# Side-chain changes in a minibinder against a lantibiotic ABC transporter ATP-binding protein

A surface that mixes exposed hydrocarbon with charged side chains and free backbone groups poses a chemical problem: a binder must cover the nonpolar parts without stripping water from polar groups that it cannot pair. The site considered here, on the lantibiotic ABC transporter ATP-binding protein from Eubacteriales, was such a surface.

Target sequence, possibly one domain of the protein: MYMEKIVTLKNLCKKYGKQCVLDVTEVEFAKGKIYGIIGPNGAGKTTMFKLLAGLIQPTSGDMTFFEGRKTPQEARKKISFMIENPYLDLGMTAAQNMNMLAILYDAEPKNVEKLLKLVGLGKTGKKKVKNFSLGMKQRLGIAMALLKNPEMIILDEPMNGLDPSGIVSIRKLLENLCVKNKITIVISSHILSELELLADVFYLIQNGKIIDKKRQEELIDGKVNLEKYYMEKMGEE

Starting minibinder of 76 residues: STSSILQYLIFFLLRRVYSLYQEWKKTNDEKSKKKFKKALKLLRRFFEDLIERARNSDDDDDDDDEEIRKLFRRFL

Modelled complex:
């Protein structure tokens, strides 16, 4: 069963001065899966996402998109990035934020209502975003990311700061986006129990390097949970 | 701060382009359509130039370039 690789990273390196913050030999994100990126703070997760987004340039190495069928510029029209907290116009409603962004993307305005319903914001009405909970702001950020009809969404710590019900709600939303909407998801999270429920494949990153890759069925077949696997690979007990 | 000023400018320009879109849809004439399309093209070029400048300042300590990178993450 062949799955198109949306992203392939080969020998991707990023240095700031003499300090190497990322040095990845190989990473692949194939269509139709949820990938979890796990590792300690400062391990290189956000740097890798910024490189994929084109916010910074690599020092060396290669990024290939859609197996070479698309340039990075073309590919980024089909990949959405939620790195850090979403920037929202706090003085506007959810629909107003969506409508303004839809114009920039040439997206059909009729999809705004559908996407807001999809993320659970269908009844916010005239409420301004400044009065949204953090969970509501995260959901609006996801709805905005969906406007350009992406094939992949990359999310950096999207559950951070949410209460338990907000965390579960975001996990279920992301599951639905992958299963029903066929969107590939790459997510970093420090909440390993939630990531275990969500991701199909895990990449472990430490000191800027991918030190292991594990499919979820390999954990199940070995009867090892994600936290135990992480602790064994990091050498922590 | 520079980030606050740039964020304000970006939202102002986006709101302005959106208002031109609304005017075109209200009037449905070619003059309004061309005005909107020109403004949208200029806005997109503006974002592309800012992103390119931020990429090319990788070794720069300039806080403005880092703030530009932060502000554009929503447009990627």
């Amino acid at each position: 069963m062949y799955m198109e690789k949306i992203v392939t990273l080969k020998n991707l390196c990023k240095k700031y001065g003499k300090q190497c913050v990322l040095d990845v030999t190989e990473v692949e994100f194939a269509k139709g899966k949820i990938y979890g990126i796990i590792g300690p703070n400062g391990a290189g997760k956000t740097t890798m996402f910024k490189l994929l987004a084109g916010l910074i340039q690599p020092t060396s190495g290669d990024m290939t998109f859609f197996e070479g069928r698309k340039t990075p510029q073309e590919a980024r029209k089909k990949i959405s990035f939620m790195i850090e907290n979403p920037y929202l116009d706090l003085g506007m409603t959810a629909a107003q934020n969506m409508n303004m962004l839809a114009i920039l993307y040439d997206a059909e305005p009729k999809n705004v209502e559908k996407l807001l319903k999809l993320v659970g914001l269908g009844k916010t009405g005239k409420k301004k975003v400044k009065n949204f909970s953090l969970g509501m702001k995260q959901r609006l950020g996801i709805a905005m990311a969906l406007l350009k009809n992406p094939e992949m969404i990359i999310l950096d710590e999207p559950m951070n700061g949410l209460d338990p019900s907000g965390i579960v709600s975001i996990r279920k939303l992301l599951e639905n986006l992958c299963v029903k909407n066929k969107i590939t998801i790459v997510i970093s999270s420090h909440i390993l129990s939630e990531l275990e429920l969500l991701a199909d494949v895990f990449y472990l990153i430490q000191n800027g390097k991918i030190i292991d890759k594990k499919r979820q069925e390999e954990l199940i077949d070995g009867k090892v949970n994600l936290e135990k696997y992480y602790m064994e690979k990091m050498g922590e007990e | 701060s520079t980030s606050s000023i740039l964020q304000y400018l970006i939202f102002f320009l986006l709101r302005r382009v959106y208002s031109l879109y609304q005017e075109w849809k209200k009037t449905n004439d070619e003059k309004s359509k061309k005005k909107f399309k020109k403004a949208l093209k200029l806005l997109r070029r503006f974002f592309e130039d800012l992103i390119e400048r931020a990429r090319n300042s990788d070794d720069d300590d300039d806080d403005d370039d880092e703030e530009i990178r932060k502000l554009f993450r929503r447009f990627l």

All structures and outcomes were computed, and none was measured in an experiment. Each round applied mutations to the best design so far, called the baseline, and was compared with it.

## Helix 1 and the polar contacts of helices 2 and 3

Round 1 introduced L14M in binder helix 1. The starting design had no reliable placement on the target, so Leu14 had no assignable contacts. The modelled interface improved, and the mutation was kept. Met14 lay against target Met100, suggesting that a flexible, unbranched side chain fitted this nonpolar patch better than leucine.

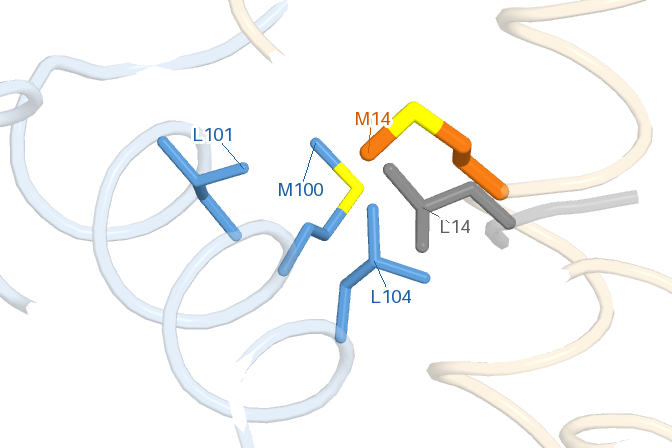
L14M beside target Met100, Leu101 and Leu104, with the old side chain in gray, the new one in orange and target residues in blue. These views use one predicted model apiece and draw its polar contacts as dashes; some don't hold up in repeat predictions, and the text doesn't count them.

Round 2 made R73Q in helix 3, where Arg73 touched target Leu55 and Ile83, hydrogen-bonded to the Ile83 backbone and formed a salt bridge with Glu84. The mutation was predicted to be tolerated, and the baseline stayed unchanged. Gln73 retained only the interactions with Ile83, which implied that the salt bridge was dispensable.

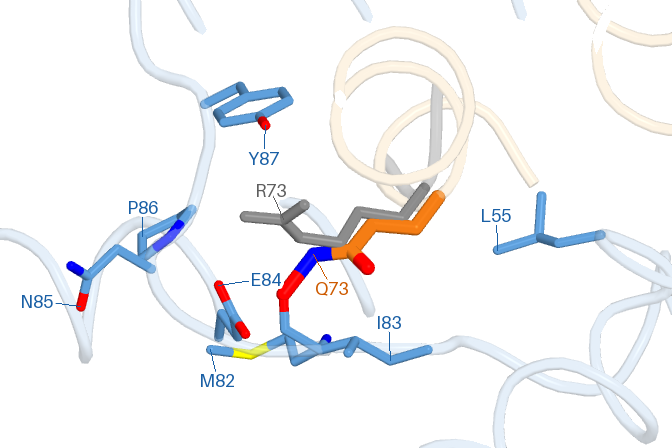
R73Q with target Leu55, Ile83 and Glu84.

Round 3 combined R73M at the same site with R15L, replacing an arginine that paired with target Asp89 and rested on Met92. Predicted affinity fell sharply, and the variant could not be placed with confidence. Both replacements removed hydrogen-bonding side chains, a plausible cause, but their shares could not be separated.

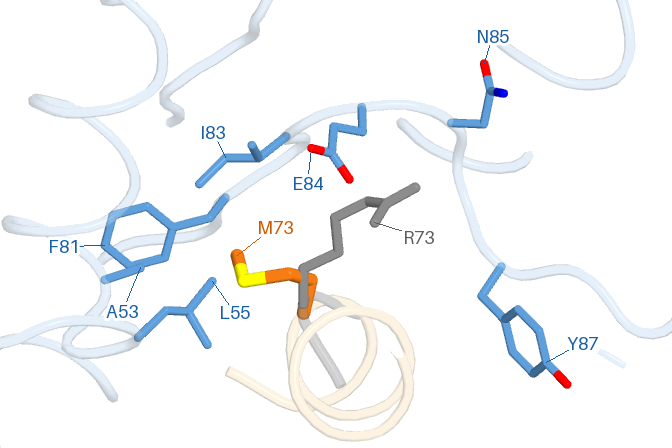
R73M near target Leu55, Phe81, Ile83 and Glu84.

Round 4 tested R15K, Y21E and R44K. Binder Arg15 engaged target Asp89 and Met92, while binder Tyr21 covered target Ile103. In helix 2, Arg44 lay on target Leu104, bonded to its backbone and paired with Asp106. The combination was predicted to be severely damaging, and again no dependable pose emerged. Preserving the two positive charges was not enough; lysine's different geometry or a carboxylate beside nonpolar Ile103 may have been responsible.

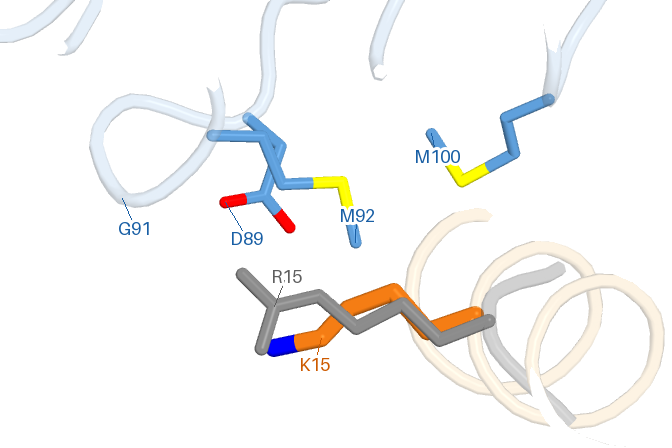
R15K facing target Asp89 and Met92.

## The acidic loop and its flanking helices

Round 5 paired D60E with R73N. Loop residue Asp60 touched target Tyr16, and binder Arg73 still contacted target Leu55, Ile83 and Glu84. The predicted effect was positive, and both mutations entered the baseline. Glu60 remained on Tyr16, while Asn73 kept the packing and backbone hydrogen bond at Ile83. A neutral amide again appeared sufficient, although the contacts did not explain the gain.

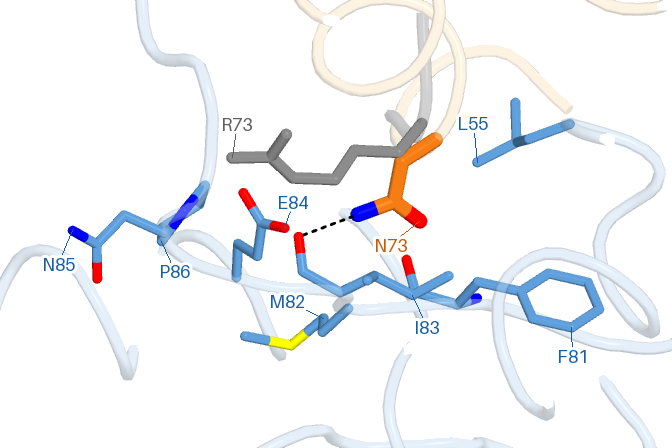
R73N alongside target Leu55, Ile83 and Glu84.

In round 6, N56D altered a helix 2 residue that only grazed target Gln57. Predicted affinity fell. Asp56 had no persistent partner, and binder Arg44 lost its bridge to target Asp106, although binder Leu43 and Arg74 gained contacts with target Leu104 and Tyr87, respectively. Another negative charge beside the binder's acidic loop may have disturbed the local structure.

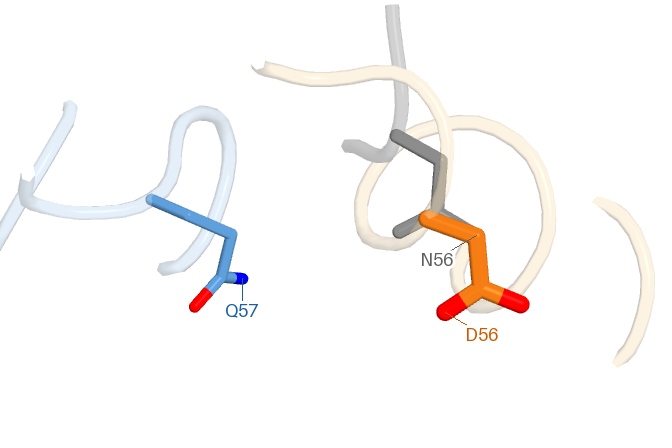
N56D next to target Gln57.

Round 7 placed R69L, N73Q and R74F in helix 3. Arg69 touched target Leu55 and Ile56 and bonded to the Leu55 backbone, Asn73 engaged target Ile83, and Arg74 lay on target Pro86 with a backbone hydrogen bond to Tyr105. The set was predicted to stabilize the complex and was carried forward.

Leu69 stayed on Leu55, and Gln73 kept the bond to the Ile83 backbone. Phe74 preserved the arginine's contacts and added target Leu101, Gly141, Met144 and Ala145. Elsewhere, binder Tyr18 and Leu43 gained packing, and binder Glu66 no longer crowded the like-charged target Glu84. Burial of the aromatic ring was a likely contributor, but no mutation was isolated.

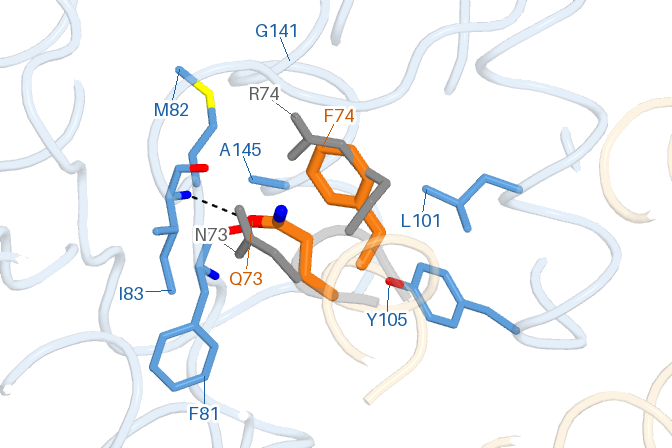
R74F and N73Q among target Ile83, Leu101, Tyr105, Gly141 and Ala145.

Round 8 comprised L40M and K70R. Binder Leu40 covered target Ile103 and Leu104, whereas binder Lys70 only brushed target Leu55 and Tyr87. The modelled interface deteriorated. Met40 kept both partners, and Arg70 gained a salt bridge to target Glu84 and hydrogen bonds to Tyr87 and the Ile83 and Asn85 backbones. These contacts left the decline unexplained, though new polar bonds do not always repay the cost of displacing water.

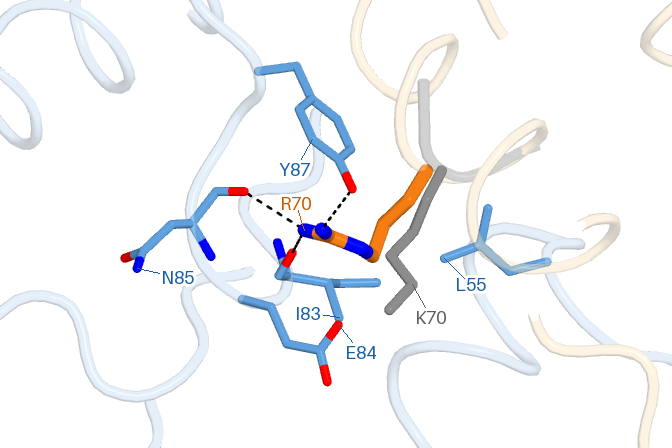
K70R with target Ile83, Glu84, Asn85 and Tyr87.

## The surfaces around target Tyr87 and Leu104

Round 9 made Q7L and F11L in helix 1. Both original residues lay against target Tyr87, and Phe11 also reached Leu88 and Asp89. The pair was predicted to destabilize the complex. The binder shifted, Leu7 had no stable contact, and Leu11 touched only Tyr87. The leucines probably covered this target loop less well than the amide and broad ring together.

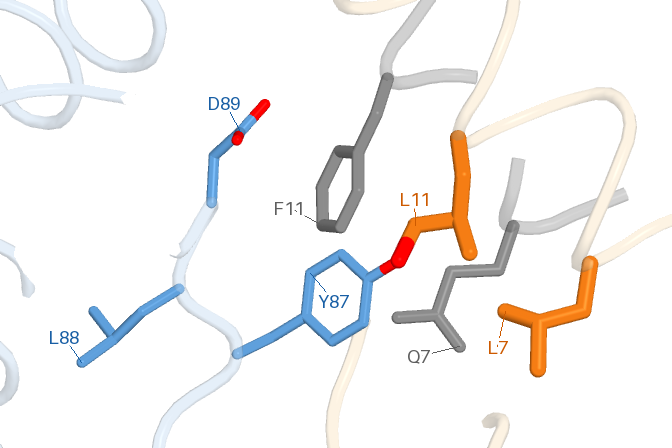
F11L and Q7L at target Tyr87, Leu88 and Asp89.

In round 10, F47I replaced a helix 2 ring that rested on target Leu104. Predicted affinity was essentially unchanged, and the baseline was retained. Ile47 scarcely reached Leu104, so full aromatic coverage seemed unnecessary here.

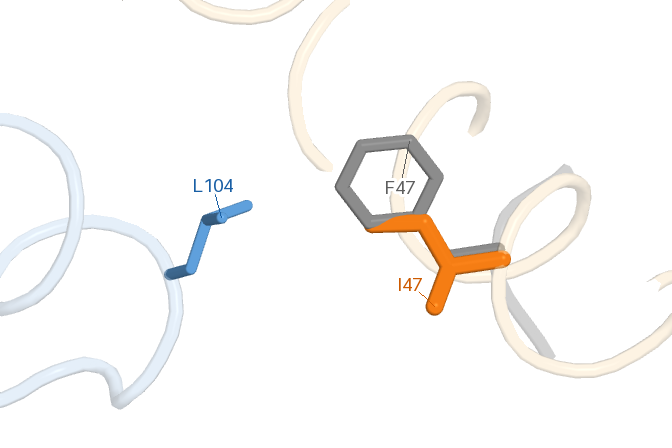
F47I beside target Leu104.

Round 11 joined R44Q to L69P. Binder Arg44 now bonded to the backbones of target Ile103 and Leu104, lay on Leu104 and paired with Asp106; binder Leu69 touched target Leu55. The predicted effect was strongly negative. Gln44 kept only the Leu104 hydrogen bond. Pro69 still touched Leu55, but binder Glu66 lost its bridge to target Lys50. Proline, which lacks a backbone amide hydrogen, may have distorted helix 3, and the reduced bonding at position 44 may also have mattered.

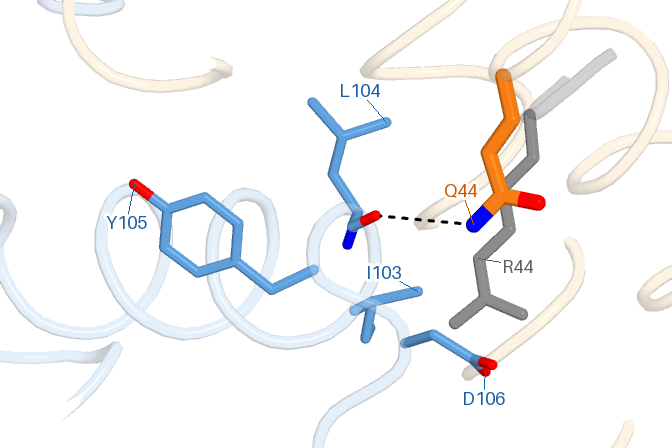
R44Q near target Ile103, Leu104 and Asp106.

Round 12 changed the same arginine through R44K, together with Q73D at the glutamine bonded to the target Ile83 backbone. This was predicted to be damaging. Lys44 kept the Leu104 and Asp106 interactions but lost the bond to Ile103. Asp73 touched target Phe81 and lost its hydrogen bond, presumably because a carboxylate cannot donate one to a backbone carbonyl.

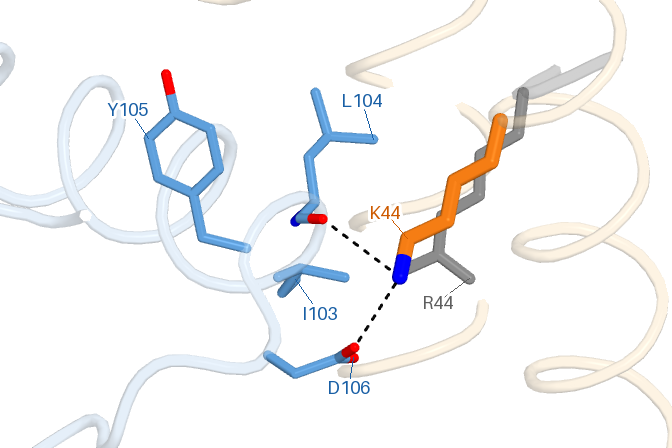
R44K with target Ile103, Leu104, Tyr105 and Asp106.

Round 13 combined F47I with D61S, at binder residues that touched target Leu104 and Tyr16, respectively. The modelled interface held steady, and neither mutation was adopted. Ile47 packed against Leu104 this time, while Ser61 had no lasting contact, suggesting that Asp61 contributed little through Tyr16.

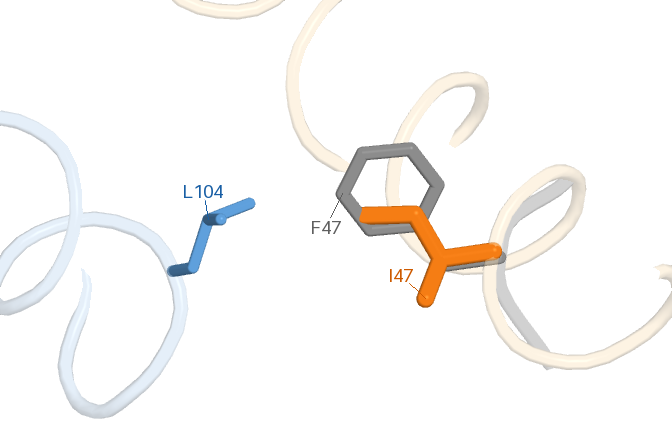
F47I and target Leu104.

Round 14 applied R44K alone to the arginine contacting target Ile103, Leu104 and Asp106. The predicted effect was neutral, and Arg44 stayed in the baseline. Lys44 retained only the packing and backbone bond at Leu104, which apparently sufficed. This pointed to Q73D as the likelier liability in round 12, and to R15K or Y21E in round 4.

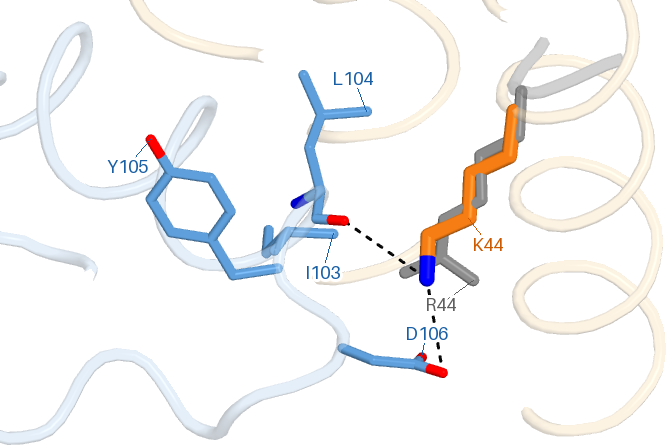
R44K beside the target segment from Ile103 to Asp106.

Round 15 tested M14L and F47V. Binder Met14 spanned target Met100 and Leu104, and binder Phe47 also touched Leu104. Predicted affinity declined. Leu14 reached only Leu104, and Val47 made no consistent contact. Thinner nonpolar coverage was the probable cause, in agreement with round 1, although the valine's share was unknown.

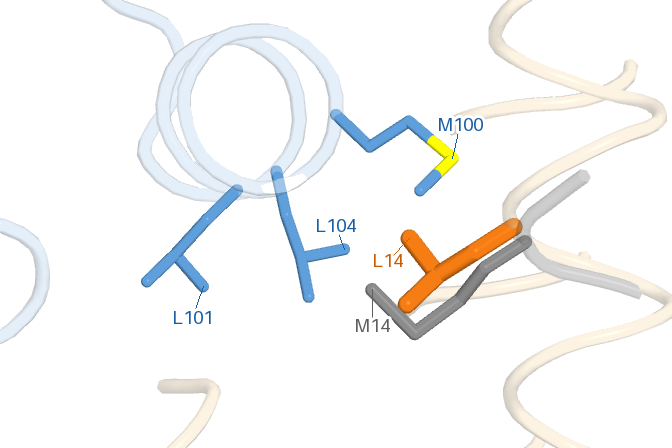
M14L among target Met100, Leu101 and Leu104.

## Helix 3 near target Lys50 and Leu55

Round 16 introduced I68R and F72Q at two hydrophobic binder positions with no regular target contact. The pair was predicted to be advantageous and was adopted. In a shifted pose, Arg68 skimmed target Leu55 and Gln72 met target Phe81. Binder Arg55 engaged target Gly54 and Leu55, and binder Asp65 replaced Glu66 as the partner of target Lys50, while binder Arg44 lost its salt bridge. The benefit may have come more from this repositioning than from either new side chain's contacts.

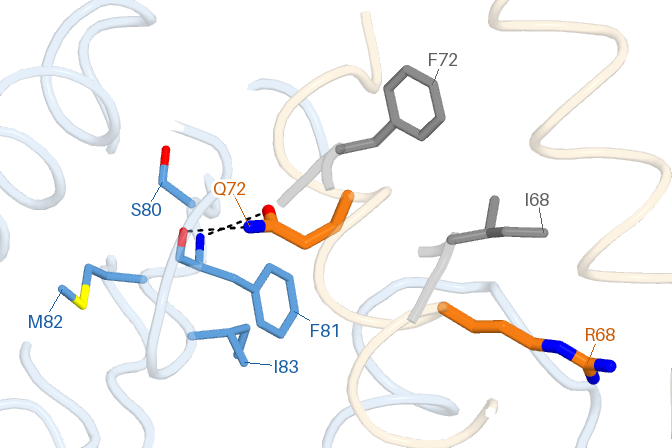
F72Q and I68R near target Phe81 and Ile83, with the old binder superimposed on the new pose.

In round 17, L69Q replaced a leucine now nestled among target Phe49, Lys50, Leu55 and Ile83. The modelled interface deteriorated. The pose moved, and Gln69 hydrogen-bonded to Lys50 and kept Leu55 but left Phe49 and Ile83; binder Asp65 also lost its salt bridge. A polar amide appeared poorly suited to this largely nonpolar cluster.

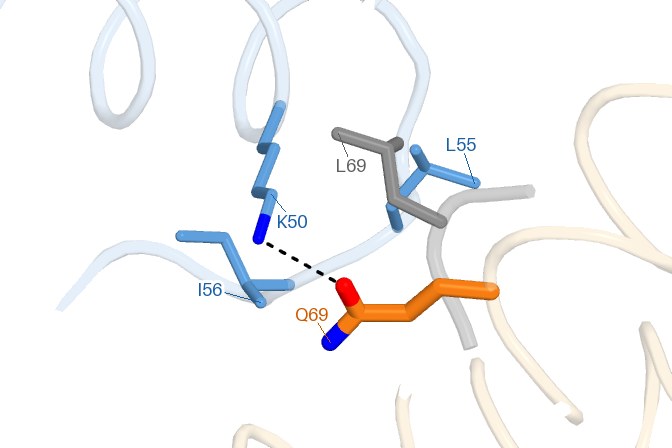
L69Q with target Lys50, Leu55 and Ile56, with the old binder overlaid on the new pose.

Round 18 made D65V and E66R. Binder Asp65 paired with target Lys50, whereas binder Glu66 sat near the like charges of target Glu84 and Asp156. The mutations were predicted to destabilize the complex. Val65 hardly reached Lys50, and Arg66 lay against Glu84 without forming a salt bridge. Binder Leu69 and Gln72 also lost target Phe49 and Phe81, respectively. These losses may have outweighed any relief of repulsion.

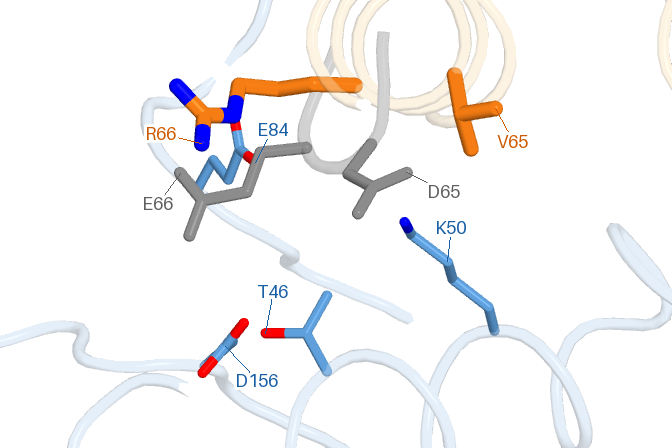
E66R and D65V near target Lys50, Glu84 and Asp156.

## The whole interface

The best design came from round 16, and its predicted interface was confident and far better than that of the start. It carried L14M, D60E, I68R, R69L, F72Q, R73Q and R74F.

Final sequence: STSSILQYLIFFLMRRVYSLYQEWKKTNDEKSKKKFKKALKLLRRFFEDLIERARNSDDEDDDDDEERLKLQQFFL

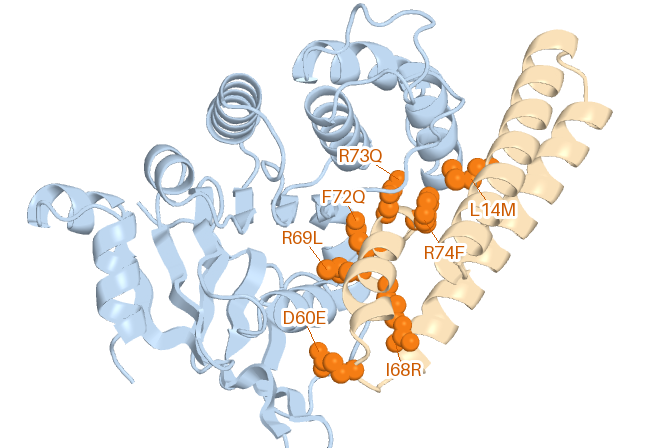
The final complex, with the target in pale blue, the binder in pale orange and side chains that differ from the start as orange spheres.

The predictions favored broad nonpolar coverage of the target helix bearing Met100, Leu101, Ile103 and Leu104. Binder Met14, Tyr18, Tyr21, Phe36, Leu40, Leu43, Phe47 and Phe74 supplied it, with direct support for methionine at 14 and room for isoleucine at 47. Along the target loop from Tyr87 to Met92, they favored retaining binder Gln7, aromatic Phe11 and cationic Arg15, though these were changed only in combinations.

Binder position 44 accepted arginine or lysine as a donor to the target backbone, and position 73 accepted a neutral amide, whose backbone partner in the final pose was target Tyr87. Helix 3 fared best with leucine at 69, aspartate at 65 opposite target Lys50, and polar residues at 68 and 72.

The predictions disfavored aspartate at binder position 56 and glutamine at 69. They also disfavored combinations that put proline at 69 or aspartate at 73, shrank Phe11, or replaced Arg15 or Asp65. An added salt bridge was no guarantee of higher predicted affinity.